Biochemist: A tyrosine sits in a loop just past the end of a helix, beside a methionine from another helix. What protein carries this site, and what binder faces it?

Structural biologist: The target is large ribosomal subunit protein uL22 from the Terrabacteria group, possibly just one domain of it. The binder is an antibody Fv. Both the structures and the effects on the interface are computed, not measured.

Biochemist: Here is the target sequence: MEVKAIIKGVRISPIKLRLTADMIRGKSVSEAKNIVNNYNSKPARIIKKALDSVVANAVNNNKLDENKLYVKEVRIDMGQVLKRRVPGSRGSIDKNDHRTSHVVIVVDEK

And the starting antibody: VH: EVQLVQSGAEVKKPGESLKISCKGSGYDVLQHKMGWVRQMPGKGLEWMGIIFMKFSYTRYSPSFQGQVTISADKSISTAYLQWSSLKASDTAMYYCARLSEELLAYDFWGQGTLVTVSS VL: DIVMTQSPDSLAVSLGERATINCKSSQSLYDGNTNRYALAWYQQKPGQPPKLLIYWATNRASGVPDRFSGSGSGTDFTLTISSLQAEDVAVYYCQQQYGTDSTFGQGTKVEIK

Here is the predicted structure of the unmutated complex.
């Protein structure tokens, strides 16, 4: 059974987050926790928050055994660009339009 | 001051094993990744792989997967590059370098270790 | 695997003249939230280890003279030496860092004409 968590609205380099995500992808939850708890970096702190959330959901809401969980997926998804439209004009997009990012983590049973 | 100090030059014969080292100092070595780069005589730079020393997490270039072993001794802030059976084609200069995650680039380099493999 | 291709392989330039080195990646190196490209340039003088010149495609590393500049986007990148000096005789490498894994270009040798 897969369980997913999403941390919305993160402002972080997708490439820098990938450096930490690559270390924990495929690892047991126990190993992944050891890495993110003992790596002093902003990407690791963000992934720790996501991991803690997904494990709590898996254990408390879905009654799964934490010792059988592994990290199936860690990714950063680019969010929707917010556009502002003026009534009666043809839409134009500001080149500096803000994007929000979401960190997605999926755990599954071994 | 950030320093990466590599072990000295080696002259070996085909079939012999070898382990060369790279010791980091002047920064939090365990919290950083260290890459290994090969340069064959008269050739360009080739990325061999990387280690995150605190967790001994390694990744290899496909060209080097199964050909070398990257490892670390955390207690002495030292990374290693190791061959179980050297070939003449392993004759090259070998560099270690620190990955700056802020810059996404190798900002400090070791002095290099020349490995010569000949009969 | 991201392939990095440099052109030309070698370049002869008169002192004080402009040198231009191109680098192309097999995929985009774009880093979304930062609007930067994970592309670096290195200089290697004979008998020396490589030295970082440019990171994030356009930023000069500490101590690098302002005659060195990086530009480009997407998959196409350029290193420019605006006024070649004798000490700039070296081989120049581009390098991608789009994740944990990395690759270098094959190098461009710059010589005095």
């Amino acid at each position: 059974m897969e369980v997913k968590a999403i941390i919305k609205g993160v402002r972080i380099s997708p490439i820098k987050l990938r450096l930490t995500a690559d270390m924990i992808r495929g690892k047991s939850v126990s190993e992944a926790k050891n890495i993110v708890n003992n790596y002093n970096s902003k990407p690791a702190r963000i992934i720790k928050k996501a991991l803690d959330s997904v494990v709590a959901n898996a254990v408390n809401n879905n009654k799964l055994d934490e010792n059988k969980l592994y990290v199936k997926e860690v990714r950063i998804d680019m969010g929707q660009v917010l556009k502002r439209r003026v009534p009666g004009s043809r839409g134009s997009i500001d080149k500096n339009d803000h994007r929000t990012s979401h960190v997605v983590i999926v755990v599954d049973e071994k | 001051e950030v320093q990466l100090v590599q072990s000295g030059a080696e002259v070996k014969k085909p079939g012999e094993s070898l382990k060369i080292s790279c010791k980091g100092s002047g920064y939090d070595v365990l919290q950083h990744k260290m890459g290994w780069v090969r340069q064959m005589p008269g050739k360009g730079l080739e990325w061999m792989g990387i280690i995150f020393m605190k967790f001994s997490y390694t990744r290899y270039s496909p060209s080097f997967q199964g050909q070398v072993t990257i490892s670390a001794d955390k207690s002495i802030s030292t990374a290693y590059l190791q061959w179980s059976s050297l070939k003449a084609s392993d004759t090259a200069m070998y560099y270690c370098a620190r990955l700056s995650e802020e810059l996404l680039a190798y900002d400090f380099w070791g002095q290099g270790t020349l490995v010569t493999v000949s009969s | 695997d991201i392939v990095m291709t440099q052109s030309p392989d070698s370049l002869a330039v008169s002192l004080g003249e402009r040198a231009t080195i191109n680098c192309k990646s097999s995929q985009s190196l774009y880093d979304g939230n930062t609007n930067r490209y994970a592309l670096a340039w290195y200089q290697q003088k004979p008998g020396q280890p490589p030295k970082l010149l440019i990171y994030w495609a356009t930023n000069r590393a500490s101590g690098v003279p302002d005659r060195f500049s990086g530009s480009g986007s997407g998959t196409d990148f350029t290193l420019t030496i605006s006024s070649l000096q004798a000490e700039d005789v070296a081989v120049y490498y581009c390098q991608q860092q789009y994740g944990t894994d990395s690759t270098f270009g094959q190098g461009t040798k710059v010589e005095i004409k």

I number sequentially along each chain, with H: for heavy, L: for light and no prefix for the target. What does L:p.Tyr30Leu do?

Structural biologist: L:Tyr30, in CDR-L1, only grazes Ile15. The mutation is predicted to be tolerated, without gain. Leucine finds no lasting contact, so the ring probably contributes little. We keep the parent sequence, meaning the best design so far.

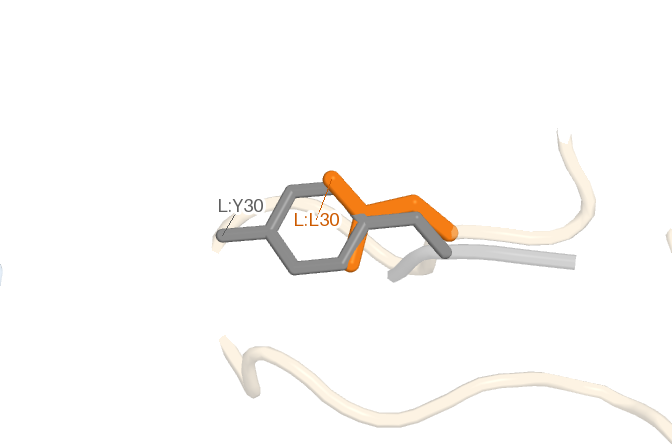
L:p.Tyr30Leu has no target residue near enough to draw; in all close-ups, the old side chain is gray, the new one orange and the target blue. These views use one predicted model apiece and draw its polar contacts as dashes; the discussion ignores those that don't recur across predictions.

Biochemist: What about H:p.Met34Leu, in CDR-H1?

Structural biologist: H:Met34 has no steady contact with the target. The calculation favors neither version. Leucine also stays out of the interface, and the parent sequence stands.

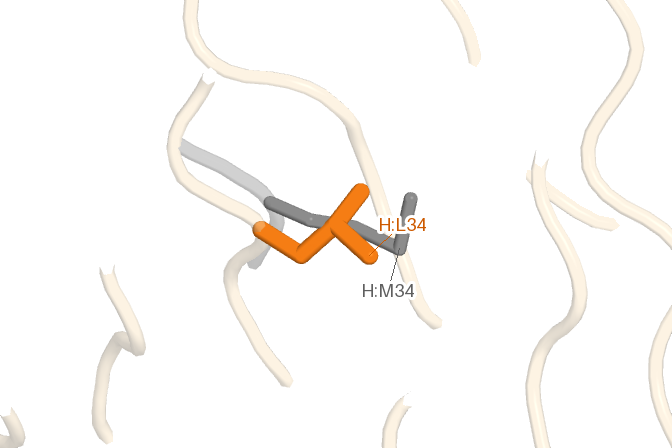
H:p.Met34Leu is shown, with no target residue close enough to draw.

Biochemist: And H:p.Phe55Met, in CDR-H2?

Structural biologist: H:Phe55 lies against Ile35, Asn38 and Tyr39, where the helix ends. Methionine is strongly disfavored by the calculation. No reliable binding arrangement emerges, so I cannot describe new contacts. A flexible chain may be a poor substitute for a flat, rigid ring.

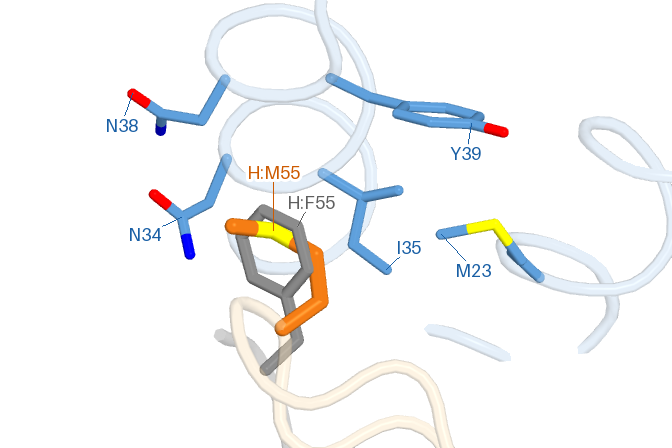
H:p.Phe55Met is shown with Met23, Ile35, Asn38 and Tyr39.

Biochemist: How does H:p.Glu102Phe fare?

Structural biologist: H:Glu102, in CDR-H3, just brushes Lys16. This variant is expected to be a much weaker binder. Phenylalanine also just brushes Lys16, while L:Asn33 gains contact with Arg11 and loses its hydrogen bond to Ser101. These changes hardly explain so large an effect, though losing a negative charge near lysine may contribute.

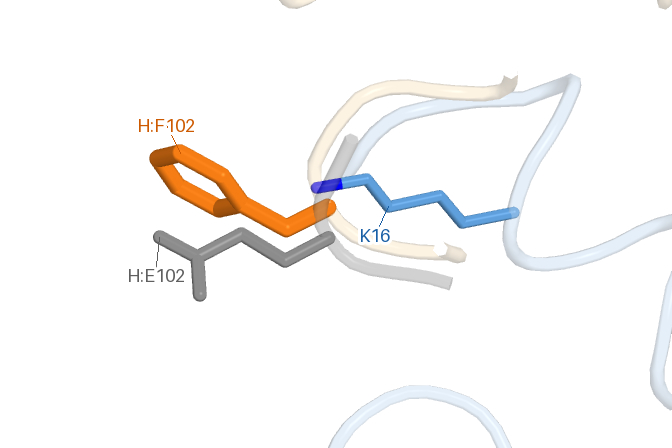
H:p.Glu102Phe is shown beside Lys16.

Biochemist: What happens with H:p.Phe55Tyr?

Structural biologist: The parent's ring still rests on Ile35, Asn38 and Tyr39. Adding a hydroxyl is predicted to be severely damaging, and again the complex cannot be modelled with confidence. Since methionine also fares badly, I infer that the spot needs both phenylalanine's shape and its nonpolar edge.

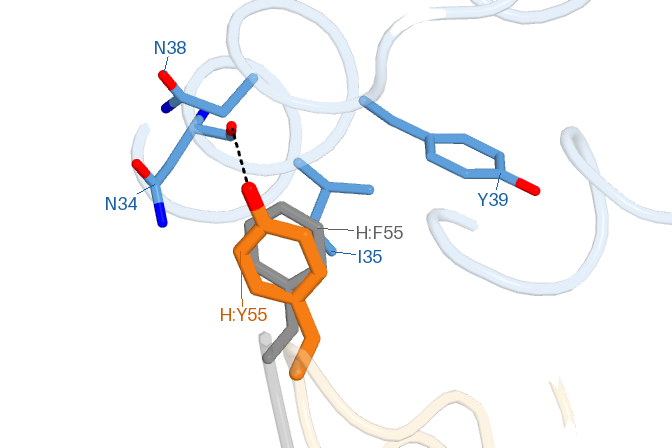
H:p.Phe55Tyr is shown with Asn34, Ile35, Asn38 and Tyr39.

Biochemist: Does H:p.Glu101Ile change anything?

Structural biologist: H:Glu101, in CDR-H3, touches Leu19 and hydrogen-bonds to Tyr39. The modelled interface is about as good either way. Isoleucine gives up that bond and packs against Lys16 and Leu19. H:Lys33 and L:Asn33 gain bonds to the target backbone, while H:Tyr57 loses one. The gains and losses plausibly cancel, and glutamate stays.

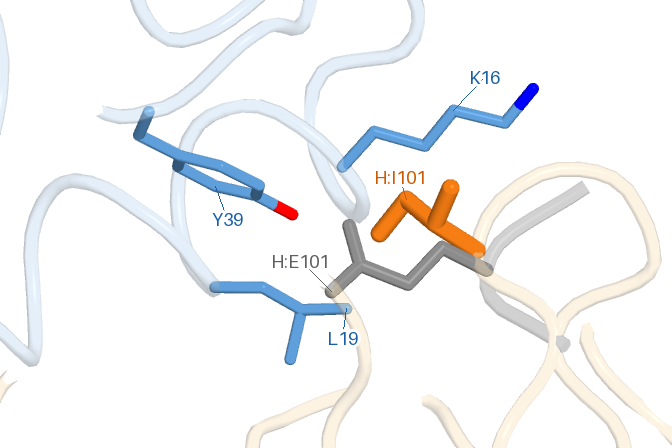
H:p.Glu101Ile is shown with Lys16, Leu19 and Tyr39.

Biochemist: What of L:p.Asp31Glu, in CDR-L1?

Structural biologist: L:Asp31 nestles against Ser13 and Ile15 at the start of a helix, hydrogen-bonding to Ser13 and the Ile15 backbone. The mutation is predicted to impair binding greatly. Glutamate keeps those bonds and also reaches Pro14, but L:Thr34 loses touch with Ser13. The contacts do not account for the size of the loss; perhaps the longer chain strains the loop.

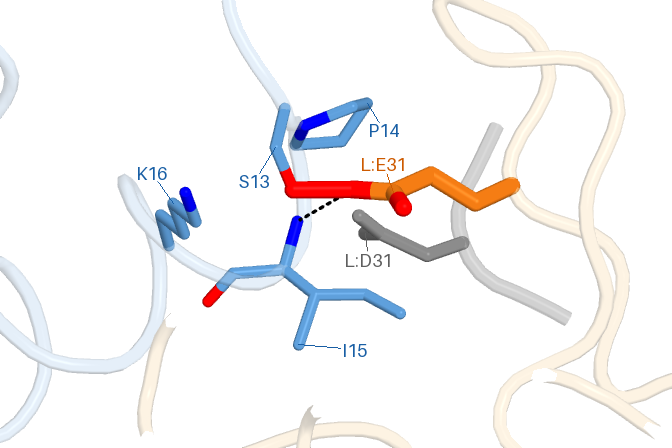
L:p.Asp31Glu is shown with Ser13, Pro14, Ile15 and Lys16.

Biochemist: And H:p.Phe52Leu, in CDR-H2?

Structural biologist: H:Phe52 sits against Met23 and Tyr39. Leucine is favored by the calculation and joins the parent sequence. It keeps both partners, and H:Phe55 now reaches Met23 too, although H:Tyr57 loses its bond to the Asp22 backbone. A smaller hydrophobic side chain may let the neighboring ring settle more closely into this patch.

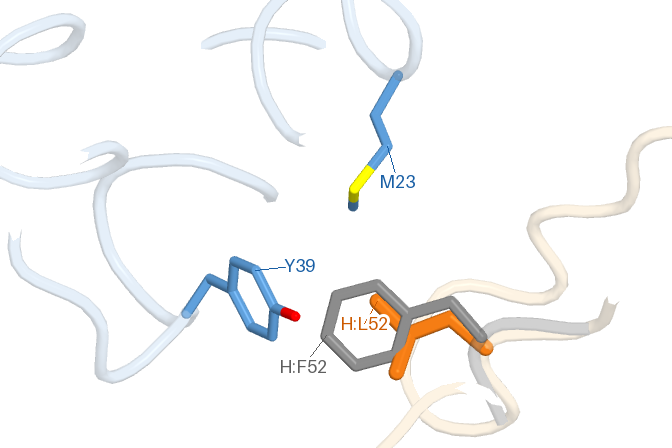
H:p.Phe52Leu is shown with Met23 and Tyr39.

Biochemist: On that background, what does H:p.Lys33Phe do?

Structural biologist: H:Lys33, in CDR-H1, lies at the fringe of Leu19, Met23 and Tyr39. The modelled interface deteriorates. The ring packs on Leu19, and some contacts form elsewhere, but H:Glu101 loses Leu19 and L:Asp31 loses its bond to the Ile15 backbone. The bulkier group may displace its neighbor and shift the whole binder.

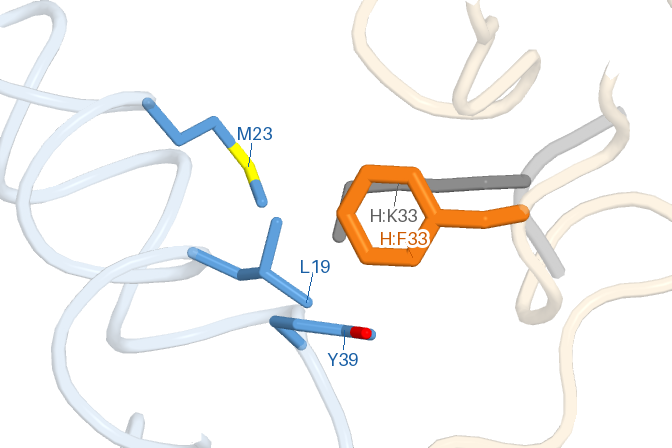
H:p.Lys33Phe is shown with Leu19, Met23 and Tyr39.

Biochemist: How about L:p.Thr100Ile, in CDR-L3?

Structural biologist: L:Thr100 hydrogen-bonds to Asp22. Replacing it is predicted to improve binding, so isoleucine is carried forward alongside H:Leu52. It lies along the helix against Arg18, Leu19 and Asp22. L:Tyr98 loses its packing on Arg18, but H:Tyr57 now bonds to Asp22, H:Arg59 closes in on it, and H:Lys33 bonds to the Leu19 backbone. Isoleucine probably covers the helix's nonpolar surface better, while the heavy chain satisfies the aspartate.

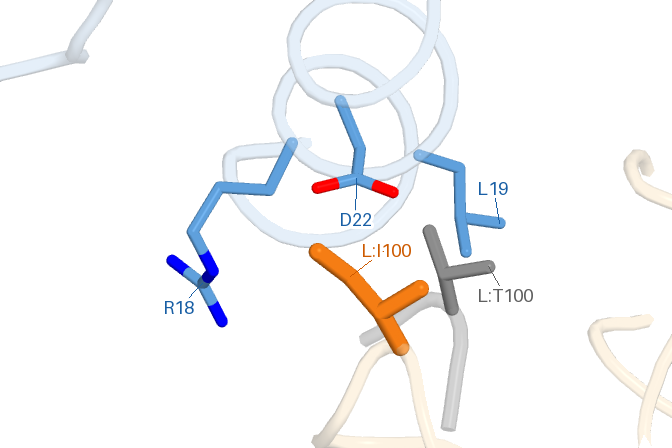
L:p.Thr100Ile is shown with Arg18, Leu19 and Asp22.

Biochemist: What is the effect of L:p.Asn33Lys?

Structural biologist: L:Asn33, in CDR-L1, touches Arg11 and Ile12 and hydrogen-bonds to Ser101 and the Ile12 backbone. The variant is expected to be a weaker binder. Lysine contacts Arg11, Ile12 and Ser13 without making those bonds, and L:Asp31 loses its backbone bond too. A compact amide, able to donate and accept hydrogen bonds, likely suits this spot better than a long cation beside arginine.

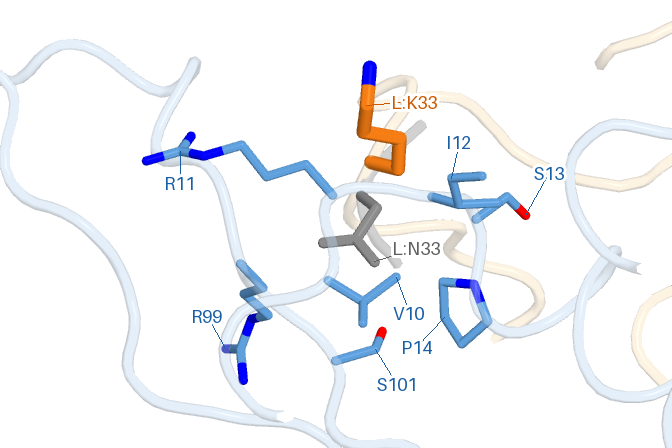
L:p.Asn33Lys is shown with Arg11, Ile12, Ser13 and Ser101 among the nearby target residues.

Biochemist: And H:p.Leu104Val, in CDR-H3?

Structural biologist: H:Leu104 rests on Ile15. With valine, the modelled interface deteriorates sharply. The shorter side chain touches Lys16 instead, and L:Trp56 meets Ile15. Meanwhile H:Lys33 and H:Glu101 lose their hold on Leu19, and L:Asp31 loses its backbone bond. Leucine's reach seems to help keep the binder in register along the helix.

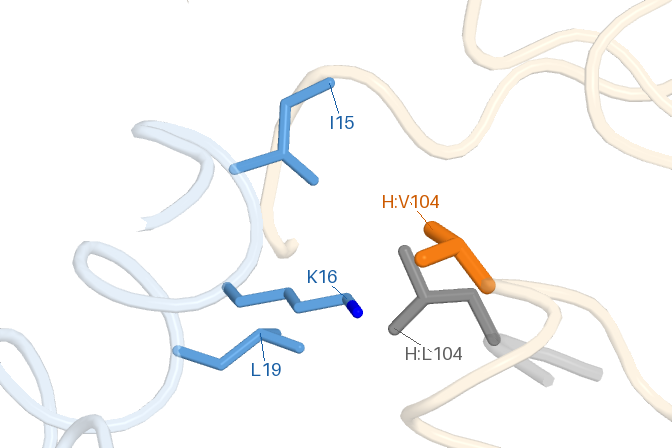
H:p.Leu104Val is shown with Ile15, Lys16 and Leu19.

Biochemist: Where does H:p.Lys33Arg lead?

Structural biologist: In the current parent sequence, H:Lys33 bonds to the Leu19 backbone and packs against Met23. Arginine is disfavored by the calculation. It trades those contacts for packing on Leu19. Despite gains elsewhere, H:Glu101 loses both Leu19 and Tyr39, and H:Arg59 no longer packs on Asp22. Phenylalanine also costs H:Glu101 its Leu19 contact, which suggests there is little room for a broad side chain, charged or not.

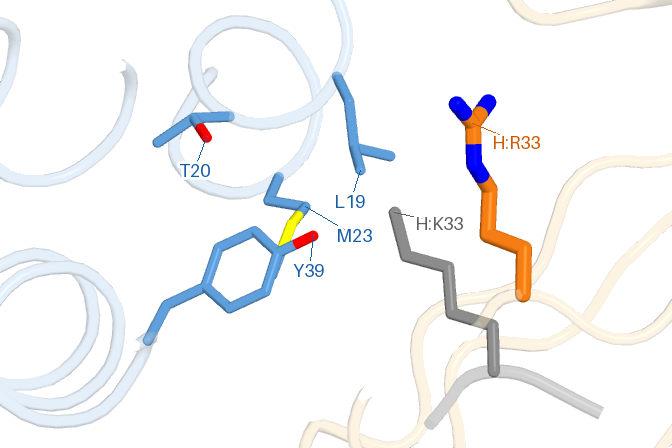
H:p.Lys33Arg is shown with Leu19, Thr20, Met23 and Tyr39.

Biochemist: What about H:p.Glu101Gln?

Structural biologist: H:Glu101 still touches Leu19 and bonds to Tyr39. The amide is predicted to be damaging. Glutamine only skims Lys16, Thr20, Tyr39 and Pro43, and L:Tyr98 loses its backbone bond to Arg18. Isoleucine is tolerated here in an earlier parent sequence, so charge alone is an unlikely explanation. Glutamine may simply keep neither the Tyr39 bond nor the Leu19 packing that isoleucine retains.

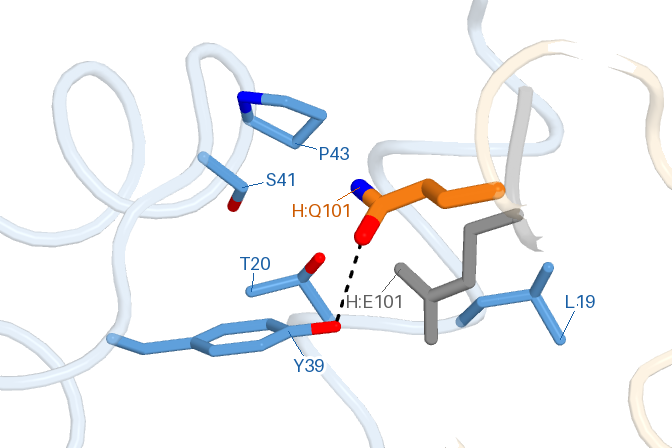
H:p.Glu101Gln is shown with Leu19, Thr20, Tyr39, Ser41 and Pro43.

Biochemist: How does L:p.Asp31Ser behave?

Structural biologist: L:Asp31 still holds Ser13 and the Ile15 backbone. Serine is heavily disfavored by the calculation, and no trustworthy placement of the binder results. Exposed backbone amides at the start of a helix often welcome a carboxylate. Given the glutamate result, both the charge and aspartate's exact length probably matter.

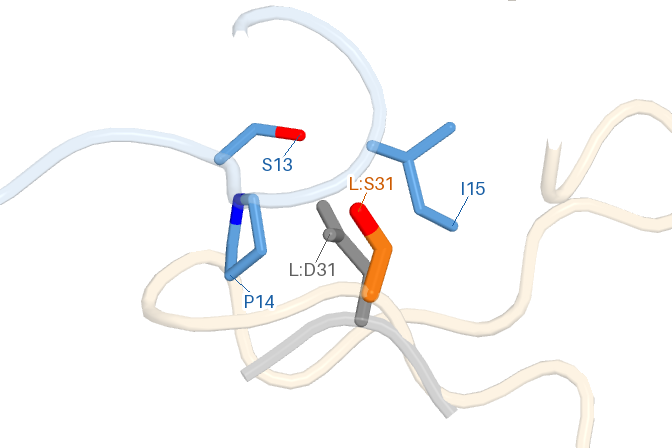
L:p.Asp31Ser is laid onto the parent sequence's pose, with Ser13, Pro14 and Ile15.

Biochemist: And H:p.Tyr57Phe, in CDR-H2?

Structural biologist: H:Tyr57 bonds to Asp22 and packs against it and Met23. Removing the hydroxyl is predicted to impair binding severely. The ring now lies on Met23 and Lys27. H:Arg59 swaps its salt bridge with Asp22 for a backbone bond and approaches the like-charged Arg25, while H:Phe55 loses Met23 and H:Lys33 loses its bond to Leu19. The hydroxyl appears to anchor this whole network.

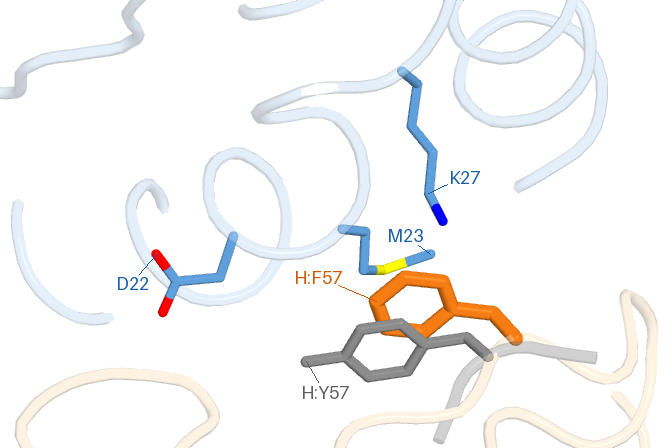
H:p.Tyr57Phe is shown with Asp22, Met23 and Lys27.

Biochemist: What does H:p.Lys54Asn do?

Structural biologist: H:Lys54, in CDR-H2, hydrogen-bonds to the Asn38 backbone. The mutation is predicted to be neutral. Asparagine makes no lasting contact, while H:Gln31 gains packing on Tyr39. The lysine's bond seems dispensable or easily offset, and the parent sequence is unchanged.

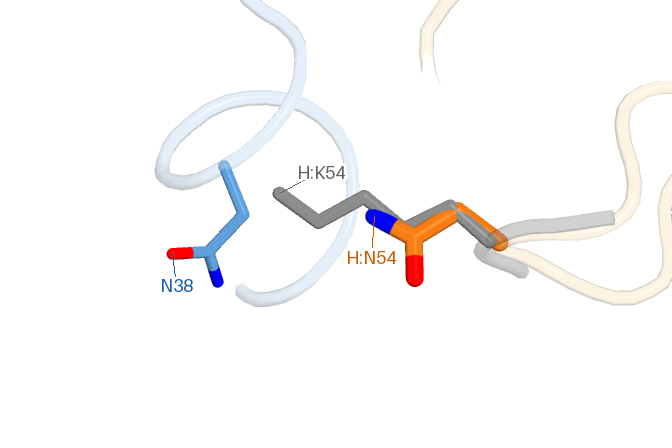
H:p.Lys54Asn is shown beside Asn38.

Biochemist: Which design comes out best overall?

Structural biologist: The one carrying H:p.Phe52Leu/L:p.Thr100Ile. It is expected to be a much stronger binder than the starting antibody, and its interface is modelled with confidence.

Its sequence is: VH: EVQLVQSGAEVKKPGESLKISCKGSGYDVLQHKMGWVRQMPGKGLEWMGIILMKFSYTRYSPSFQGQVTISADKSISTAYLQWSSLKASDTAMYYCARLSEELLAYDFWGQGTLVTVSS VL: DIVMTQSPDSLAVSLGERATINCKSSQSLYDGNTNRYALAWYQQKPGQPPKLLIYWATNRASGVPDRFSGSGSGTDFTLTISSLQAEDVAVYYCQQQYGIDSTFGQGTKVEIK

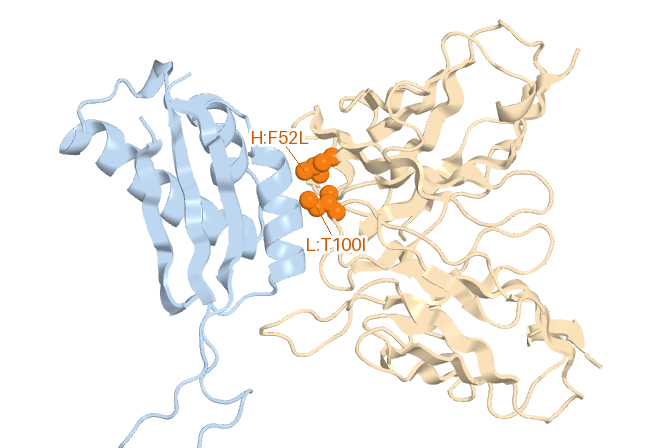
The final complex is shown with the target in pale blue, the binder in pale orange and the side chains that differ from the start as orange spheres.

Biochemist: So what does this target want from a binder?

Structural biologist: The predictions favor closely fitted hydrophobic side chains along the helices: H:Leu104 on Ile15, L:Ile100 across Arg18, Leu19 and Asp22, and H:Leu52 with H:Phe55 on the patch around Met23 and Tyr39.

They also favor precise polar anchors. L:Asp31 meets the start of the helix at Ser13 and Ile15, and L:Asn33 bonds to Ile12 and Ser101. Asp22 takes a hydroxyl from H:Tyr57 and a salt bridge from H:Arg59. Near Leu19, the slender H:Lys33 is preferred, and H:101 accepts glutamate or isoleucine but is poorer with glutamine. L:30, H:34 and H:54 each tolerate the one replacement tried.

The calculations argue against broad side chains at H:33, lysine at L:33, phenylalanine in place of H:Glu102, and methionine or tyrosine at H:55. Even small changes call for caution: lengthening L:Asp31, shortening H:Leu104 or removing the H:Tyr57 hydroxyl each carries a large predicted cost.